Changing a minibinder against the tail terminator

The target is the tail terminator from Pseudomonadota.

Target sequence: MPSPRDTYLTAVVECLQQIRTSNGFLTDIGANVTREPAPKVADDAEFVTVVWGRQDRPADPGLARTSRLTTLQIMAKVPAALDDAQERIDQVLSDIERALDGQLTRFPTGYQFPQYQSAEPLNGAAADGWAGVVVTATGHIPKR

Starting binder sequence: HNSREDLRVYRRLERLLAERAEDPRYRSVLRAVRRLIRAEEEGEEMSKKLLRYIRRRLKELRDYVEHHDGSEELRDLLQQVIDIVERLEERAAQ

Here is the predicted structure of the unmutated complex.
């Protein structure tokens, strides 16, 4: 039986998989979404990873009985050696933000659609050959 | 494998993309096509990795055009350039 964290990550991946130019997005990055934190990828790939970064007990006692505030990290990478790498990673970031704004998939009962919190450059990625960003989003999900 | 013919196809695609260059989807591919033109004119061999990247950008735009632009000419030119890039990719040393 999948954990609430596993269920939530699966739903988020399915949401991000809707990022396709056929759906009016800027990129097809939705074809390359994984839950693996360190996927085995070609050095010329573009991809997104989705992981959870922390879970907190909610401050509201009523919510704390039934839920956990779960923080997601949505990390995108494109090859840094491209002439337009900065523009490309910005397009990918814009598509992720649009996907999170649009609620493109229905989430299971009790799972809050992720709420965008922040985006920042992915530290150290350039040393490894990537231009990258991390998007942080949160949602309350069932404790069990 | 006909450099003159490839260059004619690239230049025609370039013109259609330039008409749409305010849209970042088209502008990104326009830059890629101009890179192909420059390489062909200068006799530069492009790496397999760069050619794969360009092919992916071309396919992205072709899919967008099929669903949102509707221009058969643009779609056909994109496909022709994809085919050219695939041949270049196969011949590239690395």
């Amino acid at each position: 039986m999948p954990s609430p964290r596993d269920t939530y990550l699966t739903a988020v991946v399915e949401c991000l998989q809707q990022i396709r130019t056929s759906n009016g997005f800027l990129t097809d990055i939705g074809a390359n979404v994984t839950r693996e934190p360190a996927p085995k990828v070609a050095d010329d790939a573009e991809f997104v990873t989705v992981v959870w970064g922390r879970q907190d007990r909610p401050a509201d006692p009523g919510l704390a009985r039934t839920s956990r505030l779960t923080t997601l990290q949505i990390m995108a990478k494109v090859p840094a050696a491209l002439d337009d790498a900065q523009e490309r990673i910005d397009q990918v970031l814009s598509d992720i933000e649009r996907a999170l704004d649009g609620q493109l998939t229905r989430f299971p009962t009790g799972y809050q659609f992720p709420q965008y919190q922040s985006a920042e450059p992915l530290n150290g990625a350039a040393a490894d050959g990537w231009a990258g960003v991390v998007v942080t989003a949160t949602g309350h999900i069932p404790k069990r | 494998h006909n450099s003159r013919e490839d260059l004619r196809v690239y230049r025609r695609l370039e013109r259609l993309l330039a008409e749409r260059a305010e849209d970042p989807r088209y502008r990104s591919v326009l830059r890629a096509v101009r890179r192909l033109i420059r390489a062909e004119e200068e006799g530069e061999e492009m790496s397999k990795k760069l050619l794969r990247y360009i092919r992916r950008r071309l396919k992205e735009l072709r899919d967008y055009v099929e669903h949102h632009d509707g221009s058969e000419e643009l779609r056909d030119l994109l496909q022709q350039v994809i085919d050219i890039v695939e041949r270049l990719e196969e011949r590239a040393a690395q």

All structures here are computed, not measured, as is every verdict on whether a mutation helps, hurts or preserves binding.

Q: What happens with asparagine in place of the binder's Arg25 and threonine in place of Asp63?

A: The variant ranks far worse than the starting design, our first reference. Arg25, on helix 2, hydrogen-bonds to the backbone of target Gly24 and Phe25 and rests against Leu26, while Asp63, on helix 3, sits near the target's like-charged Asp28. The variant cannot be placed reliably, and neither mutation can be blamed individually.

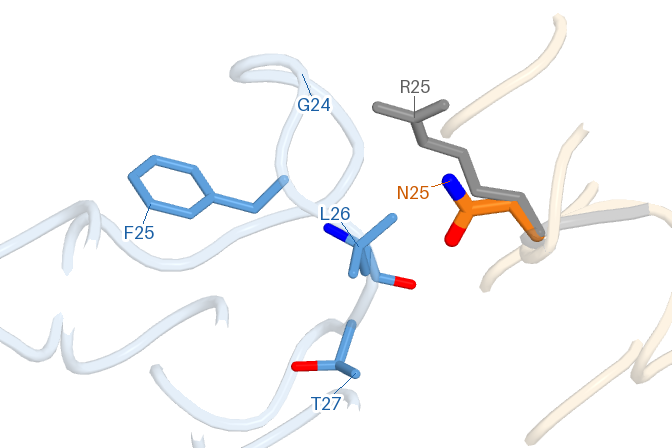
Asparagine in place of Arg25, overlaid on the reference pose near target Gly24, Phe25 and Leu26, with the old side chain gray, the new one orange and target residues blue. Only one of the repeated predictions is pictured each time, with dashes for its possible hydrogen bonds; some don't hold up in repeat predictions, and the text doesn't count them.

Q: How does phenylalanine fare in place of the binder's Tyr64?

A: It is predicted to be neutral, so the reference stays. Both rings lie against target Thr21, suggesting that the tyrosine hydroxyl adds little.

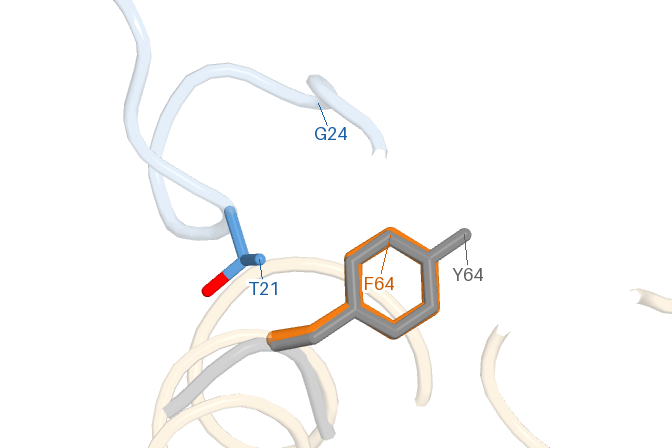
Phenylalanine in place of Tyr64, beside target Thr21 and Gly24.

Q: What about arginine in place of the binder's Tyr53, with aspartate in place of Tyr64?

A: The pair is predicted to be very damaging. These helix 3 tyrosines touch target Leu82 and Thr21 respectively, and no dependable binding pose emerges without them. Charged groups may be poor substitutes for the rings, though the two effects cannot be separated.

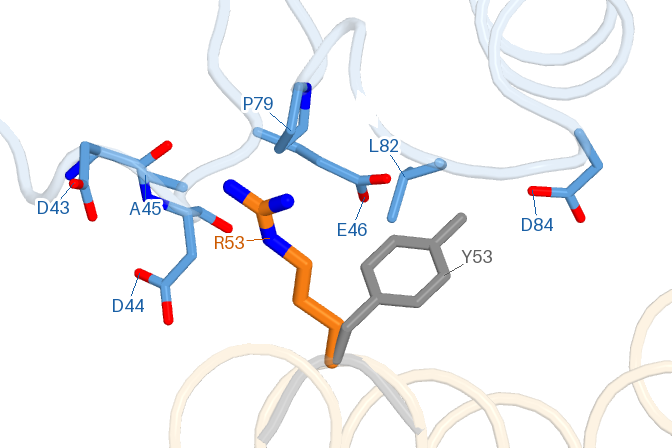
Arginine in place of Tyr53, overlaid on the reference pose near target Asp44, Glu46 and Leu82.

Q: What does leucine do in place of the binder's Tyr64?

A: It ranks far worse, and its position on the target is uncertain. Since phenylalanine is tolerated, the contact with target Thr21 seems to need a flat aromatic ring rather than just a hydrophobic group.

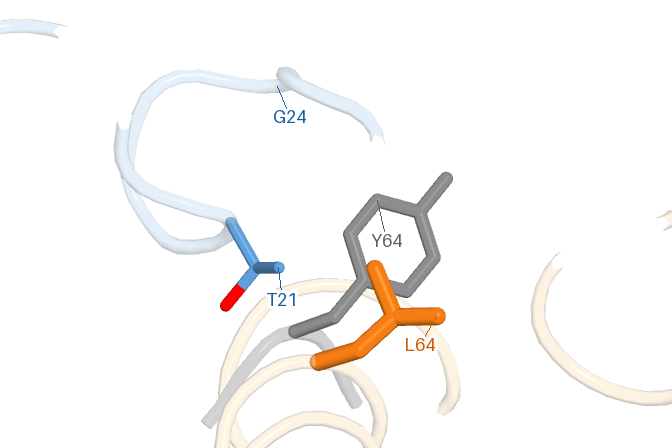
Leucine in place of Tyr64, near target Thr21 and Gly24.

Q: How does the binder respond to isoleucine in place of Arg25?

A: Predicted binding falls sharply, with no convincing pose. Isoleucine's side chain cannot hydrogen-bond to the backbone of target Gly24 and Phe25. Those bonds probably outweigh any repulsion between Arg25 and the target's nearby Arg98.

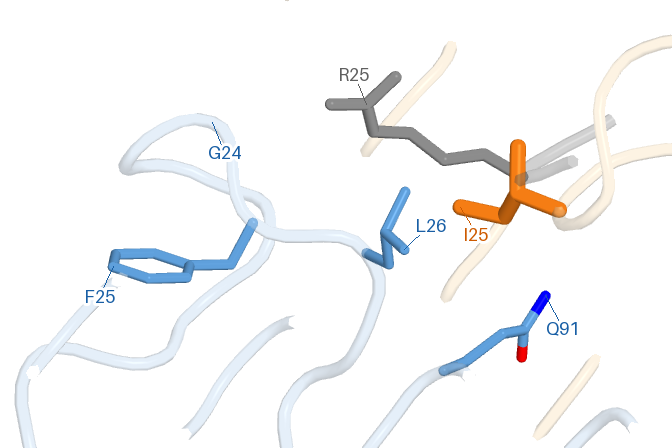
Isoleucine in place of Arg25, near target Gly24, Phe25 and Leu26.

Q: What comes of glutamine in place of the binder's Ser28 and isoleucine in place of Arg57?

A: This variant ranks far below the reference. Ser28, on helix 2, hydrogen-bonds to target Gln91, while Arg57, on helix 3, forms a salt bridge with target Glu46 and lies against Arg88. No reliable complex is predicted, and either mutation could be responsible.

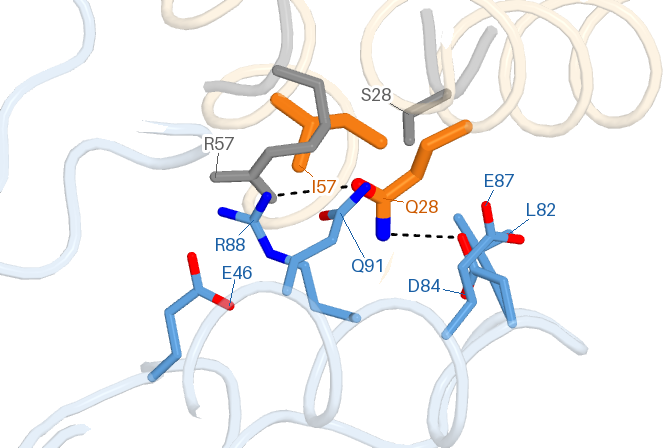
Glutamine in place of Ser28 and isoleucine in place of Arg57, with target Glu46, Arg88 and Gln91.

Q: And methionine in place of the binder's Arg57?

A: It is predicted to be strongly deleterious, again leaving the pose unresolved. Methionine is long and flexible but uncharged. The salt bridge to target Glu46 thus appears worth having, even with the positive target Arg88 alongside.

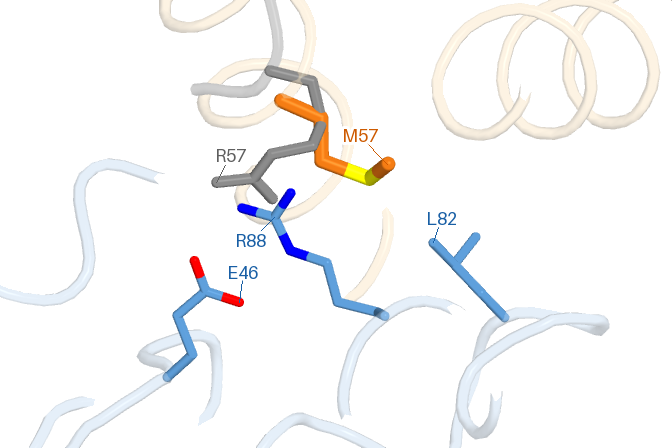
Methionine in place of Arg57, near target Glu46, Leu82 and Arg88.

Q: What is the effect of tryptophan in place of the binder's Tyr53?

A: It is predicted to boost binding and becomes the reference. Tryptophan keeps the contact with target Leu82, while binder Lys49 stops packing against target Asp43. The larger ring may cover more surface, but the contacts show no clear gain.

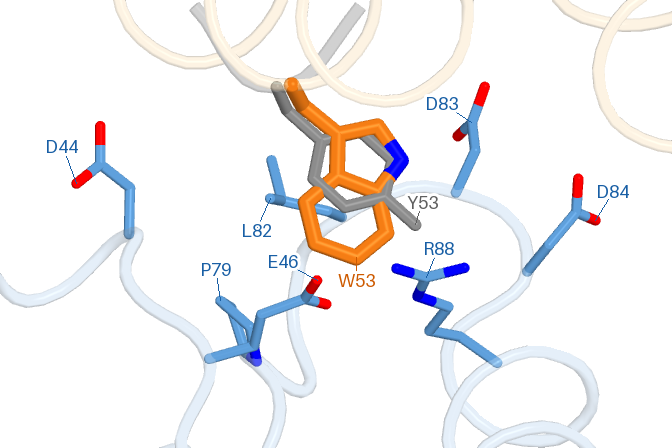
Tryptophan in place of Tyr53, among target Glu46, Leu82 and Arg88.

Q: How does lysine compare in place of the binder's Arg31?

A: It ranks better and is carried forward. In the reference, this helix 2 arginine pairs with target Asp84 and Glu87, whereas lysine here pairs only with Glu87. A positive charge still faces the acidic patch, but the contacts do not explain the improvement.

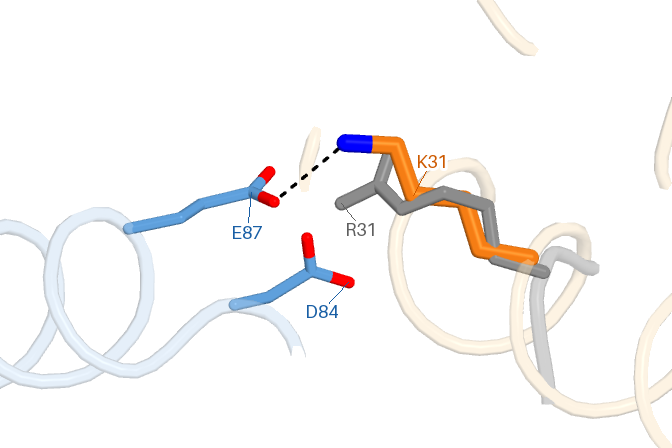
Lysine in place of Arg31, facing target Asp84 and Glu87.

Q: What follows from asparagine in place of the binder's Ser28 and serine in place of Asp63?

A: Together they are predicted to be advantageous, and both enter the reference. Asn28 keeps the hydrogen bond to target Gln91. Ser63 only grazes target Thr21 and Ser22, but it removes a negative charge near target Asp28, which may relieve repulsion. Binder Arg27 also gains a salt bridge to target Glu87, and binder Lys49 stops packing against target Asp44. The credit belongs to the pair.

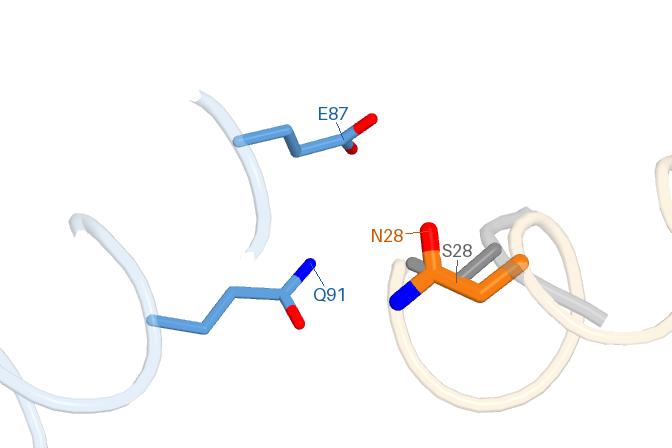
Asparagine in place of Ser28, near target Glu87 and Gln91.

Q: What about tyrosine in place of the binder's Lys49 and serine in place of His68?

A: The combination is predicted to diminish binding greatly. Tyr49 touches target Asp43 but cannot keep lysine's salt bridge to it. His68 nestles against target Ser22 and Gly24 and hydrogen-bonds to their backbone, whereas the shorter serine makes no lasting contact. Either loss on helix 3 could matter.

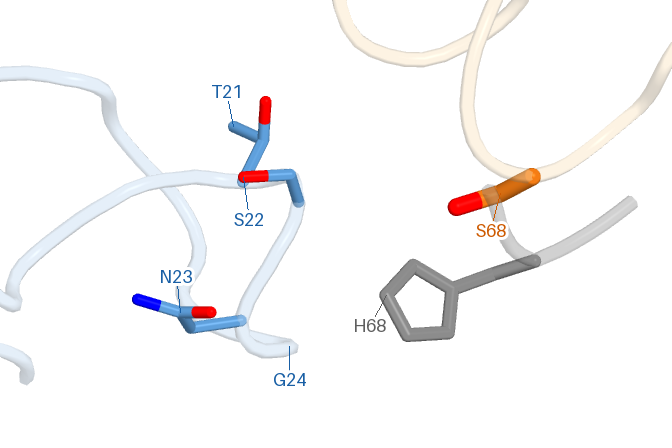
Serine in place of His68, beside the target loop from Thr21 to Gly24.

Q: What does aspartate do in place of the binder's Ser71?

A: It ranks about level, and the reference is kept. This loop position has no steady hold on the target with either residue. Binder Lys49 regains its packing against target Asp44, to no evident benefit.

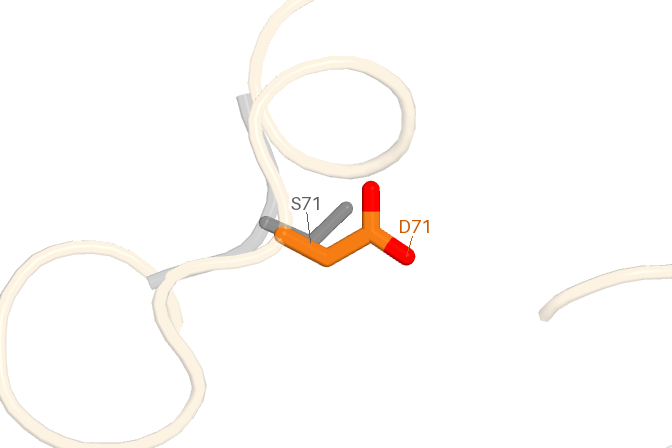
Aspartate in place of Ser71, with no target residue close enough to draw.

Q: And valine in place of the binder's Leu16?

A: The mutation is predicted to be tolerated, but is not adopted. Neither side chain engages the target from this spot on helix 1.

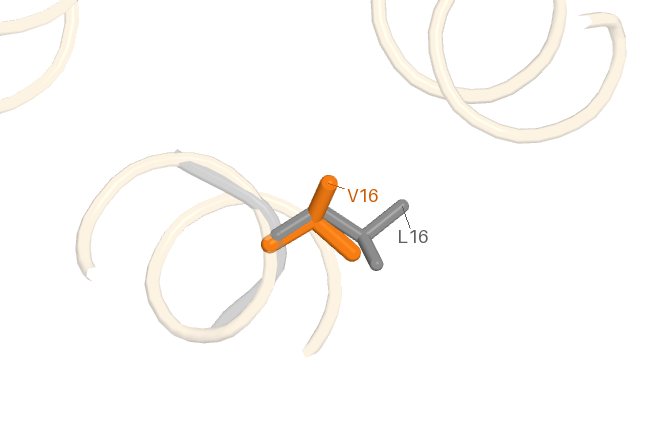
Valine in place of Leu16, with no target residue close enough to draw.

Q: How does asparagine fare in place of the binder's Lys31?

A: It ranks worse. In the current reference, Lys31 forms salt bridges with both target Asp84 and Glu87, while the short, neutral asparagine only brushes Asp84. The lost charge pairing is the likely cost.

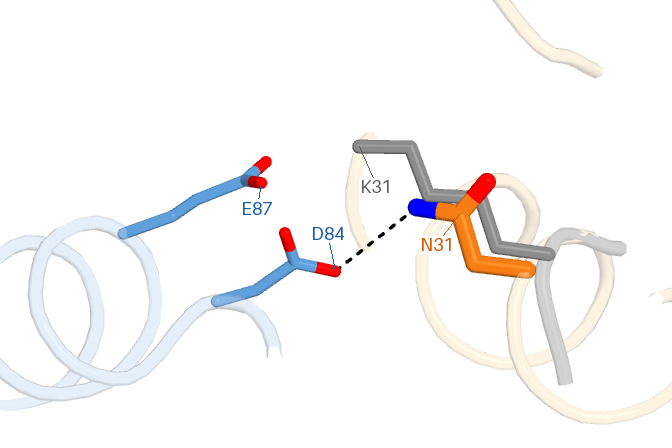
Asparagine in place of Lys31, near target Asp84 and Glu87.

Q: What happens with tyrosine in place of the binder's Trp53 and isoleucine in place of Leu74?

A: The predicted effect is neutral, so the reference stands. Trp53 now touches target Glu46, Leu82 and Arg88, while tyrosine reaches only Leu82. Position 74, on helix 4, makes no steady target contact either way. Tryptophan's earlier advantage may depend on context, or the second mutation may offset its loss.

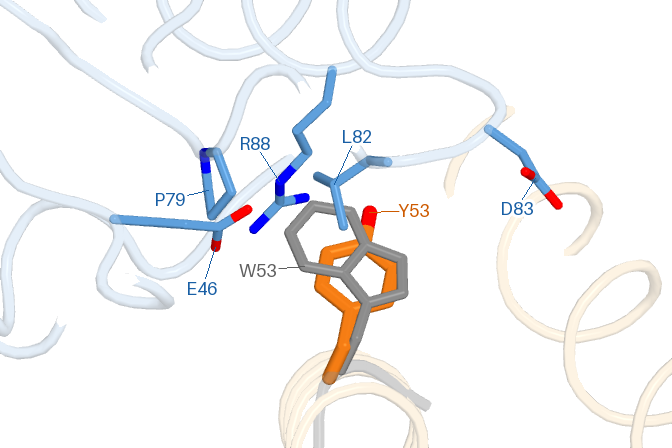
Tyrosine in place of Trp53, near target Glu46, Leu82 and Arg88.

Q: What does valine bring in place of the binder's Arg25?

A: It is predicted to be highly damaging. Valine touches target Thr21, giving up arginine's backbone hydrogen bonds and its contact with target Leu26. The wider interface shifts too: binder Pro24 meets target Leu26 and binder Arg38 pairs with target Asp83, but binder Arg27, Lys49 and Arg52 lose their salt bridges. Arg25 may help set how the whole binder sits.

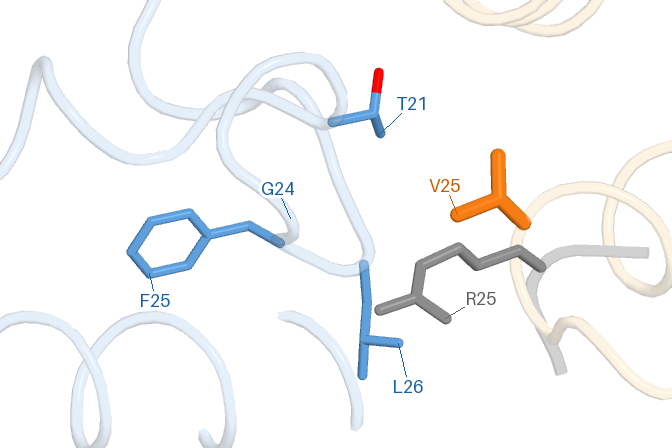
Valine in place of Arg25, near target Thr21, Gly24, Phe25 and Leu26.

Q: What about tryptophan in place of the binder's Lys31?

A: It ranks far worse. The ring rests on target Asp83, and the salt bridges to target Asp84 and Glu87 disappear. As with asparagine, an uncharged side chain seems ill suited to this acidic patch.

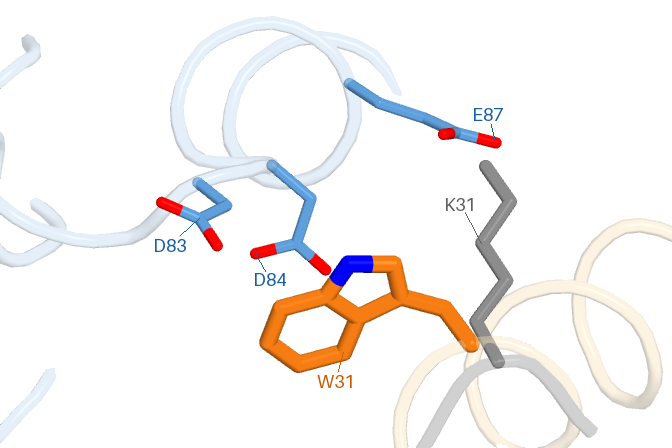
Tryptophan in place of Lys31, near target Asp83, Asp84 and Glu87.

Q: What results from alanine in place of the binder's Val29 and leucine in place of Arg75?

A: The pair is predicted to be beneficial and becomes the reference. Neither position, on helices 2 and 4 respectively, holds the target before or after. Elsewhere, binder Pro24 settles against target Leu26, and the backbone of binder Tyr64 hydrogen-bonds to target Thr21. Binder Arg35 loses its salt bridge to target Asp83, and binder Trp53 leaves target Glu46 and Arg88. The benefit is presumably indirect and cannot be assigned to either mutation.

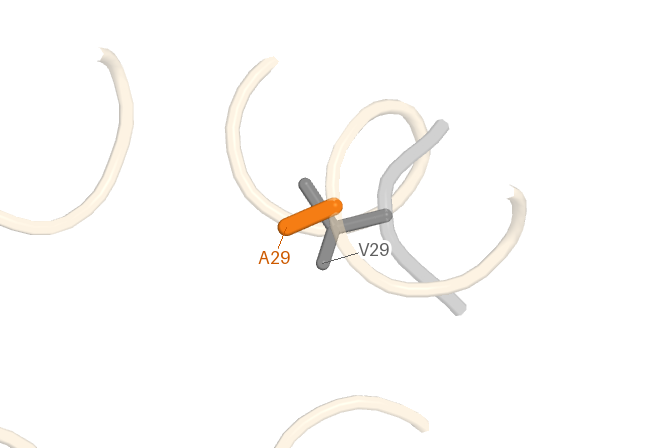
Alanine in place of Val29, with no target residue close enough to draw.

This variant is the best overall, ranking far above the start with a confidently predicted interface. It carries Asn28, Ala29, Lys31, Trp53, Ser63 and Leu75.

Final binder sequence: HNSREDLRVYRRLERLLAERAEDPRYRNALKAVRRLIRAEEEGEEMSKKLLRWIRRRLKELRSYVEHHDGSEELLDLLQQVIDIVERLEERAAQ

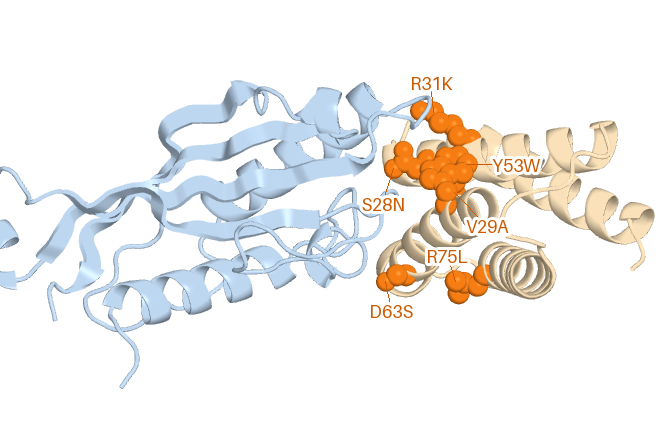
The final complex, with the target pale blue, the binder pale orange and the side chains that differ from the start as orange spheres.

The predictions favor a binder that grips the target loop from Thr21 to Asp28 and offers positive charges to the acidic residues around it. The strongest preferences on the binder are arginine at 25 for the loop's backbone, an aromatic ring at 64 against target Thr21, arginine at 57 for target Glu46, and a positive side chain at 31, preferably lysine, for target Asp84 and Glu87.

With less direct evidence, they also favor an aromatic residue at binder position 53, although Trp53 makes no clear contact in the final model, a small hydrogen-bonding side chain at 28 for target Gln91, and histidine at 68 for the loop. Binder Lys49 pairs with target Asp43, but is changed only together with His68. The binder's Arg27, Arg52, Arg56 and Glu60 form salt bridges with the target's Glu87, Asp44 and Arg88, but are never varied.

The predictions argue against branched hydrophobic residues at binder positions 25 and 64, uncharged replacements at 31 and 57, and, more tentatively, a negative charge at 63 beside target Asp28.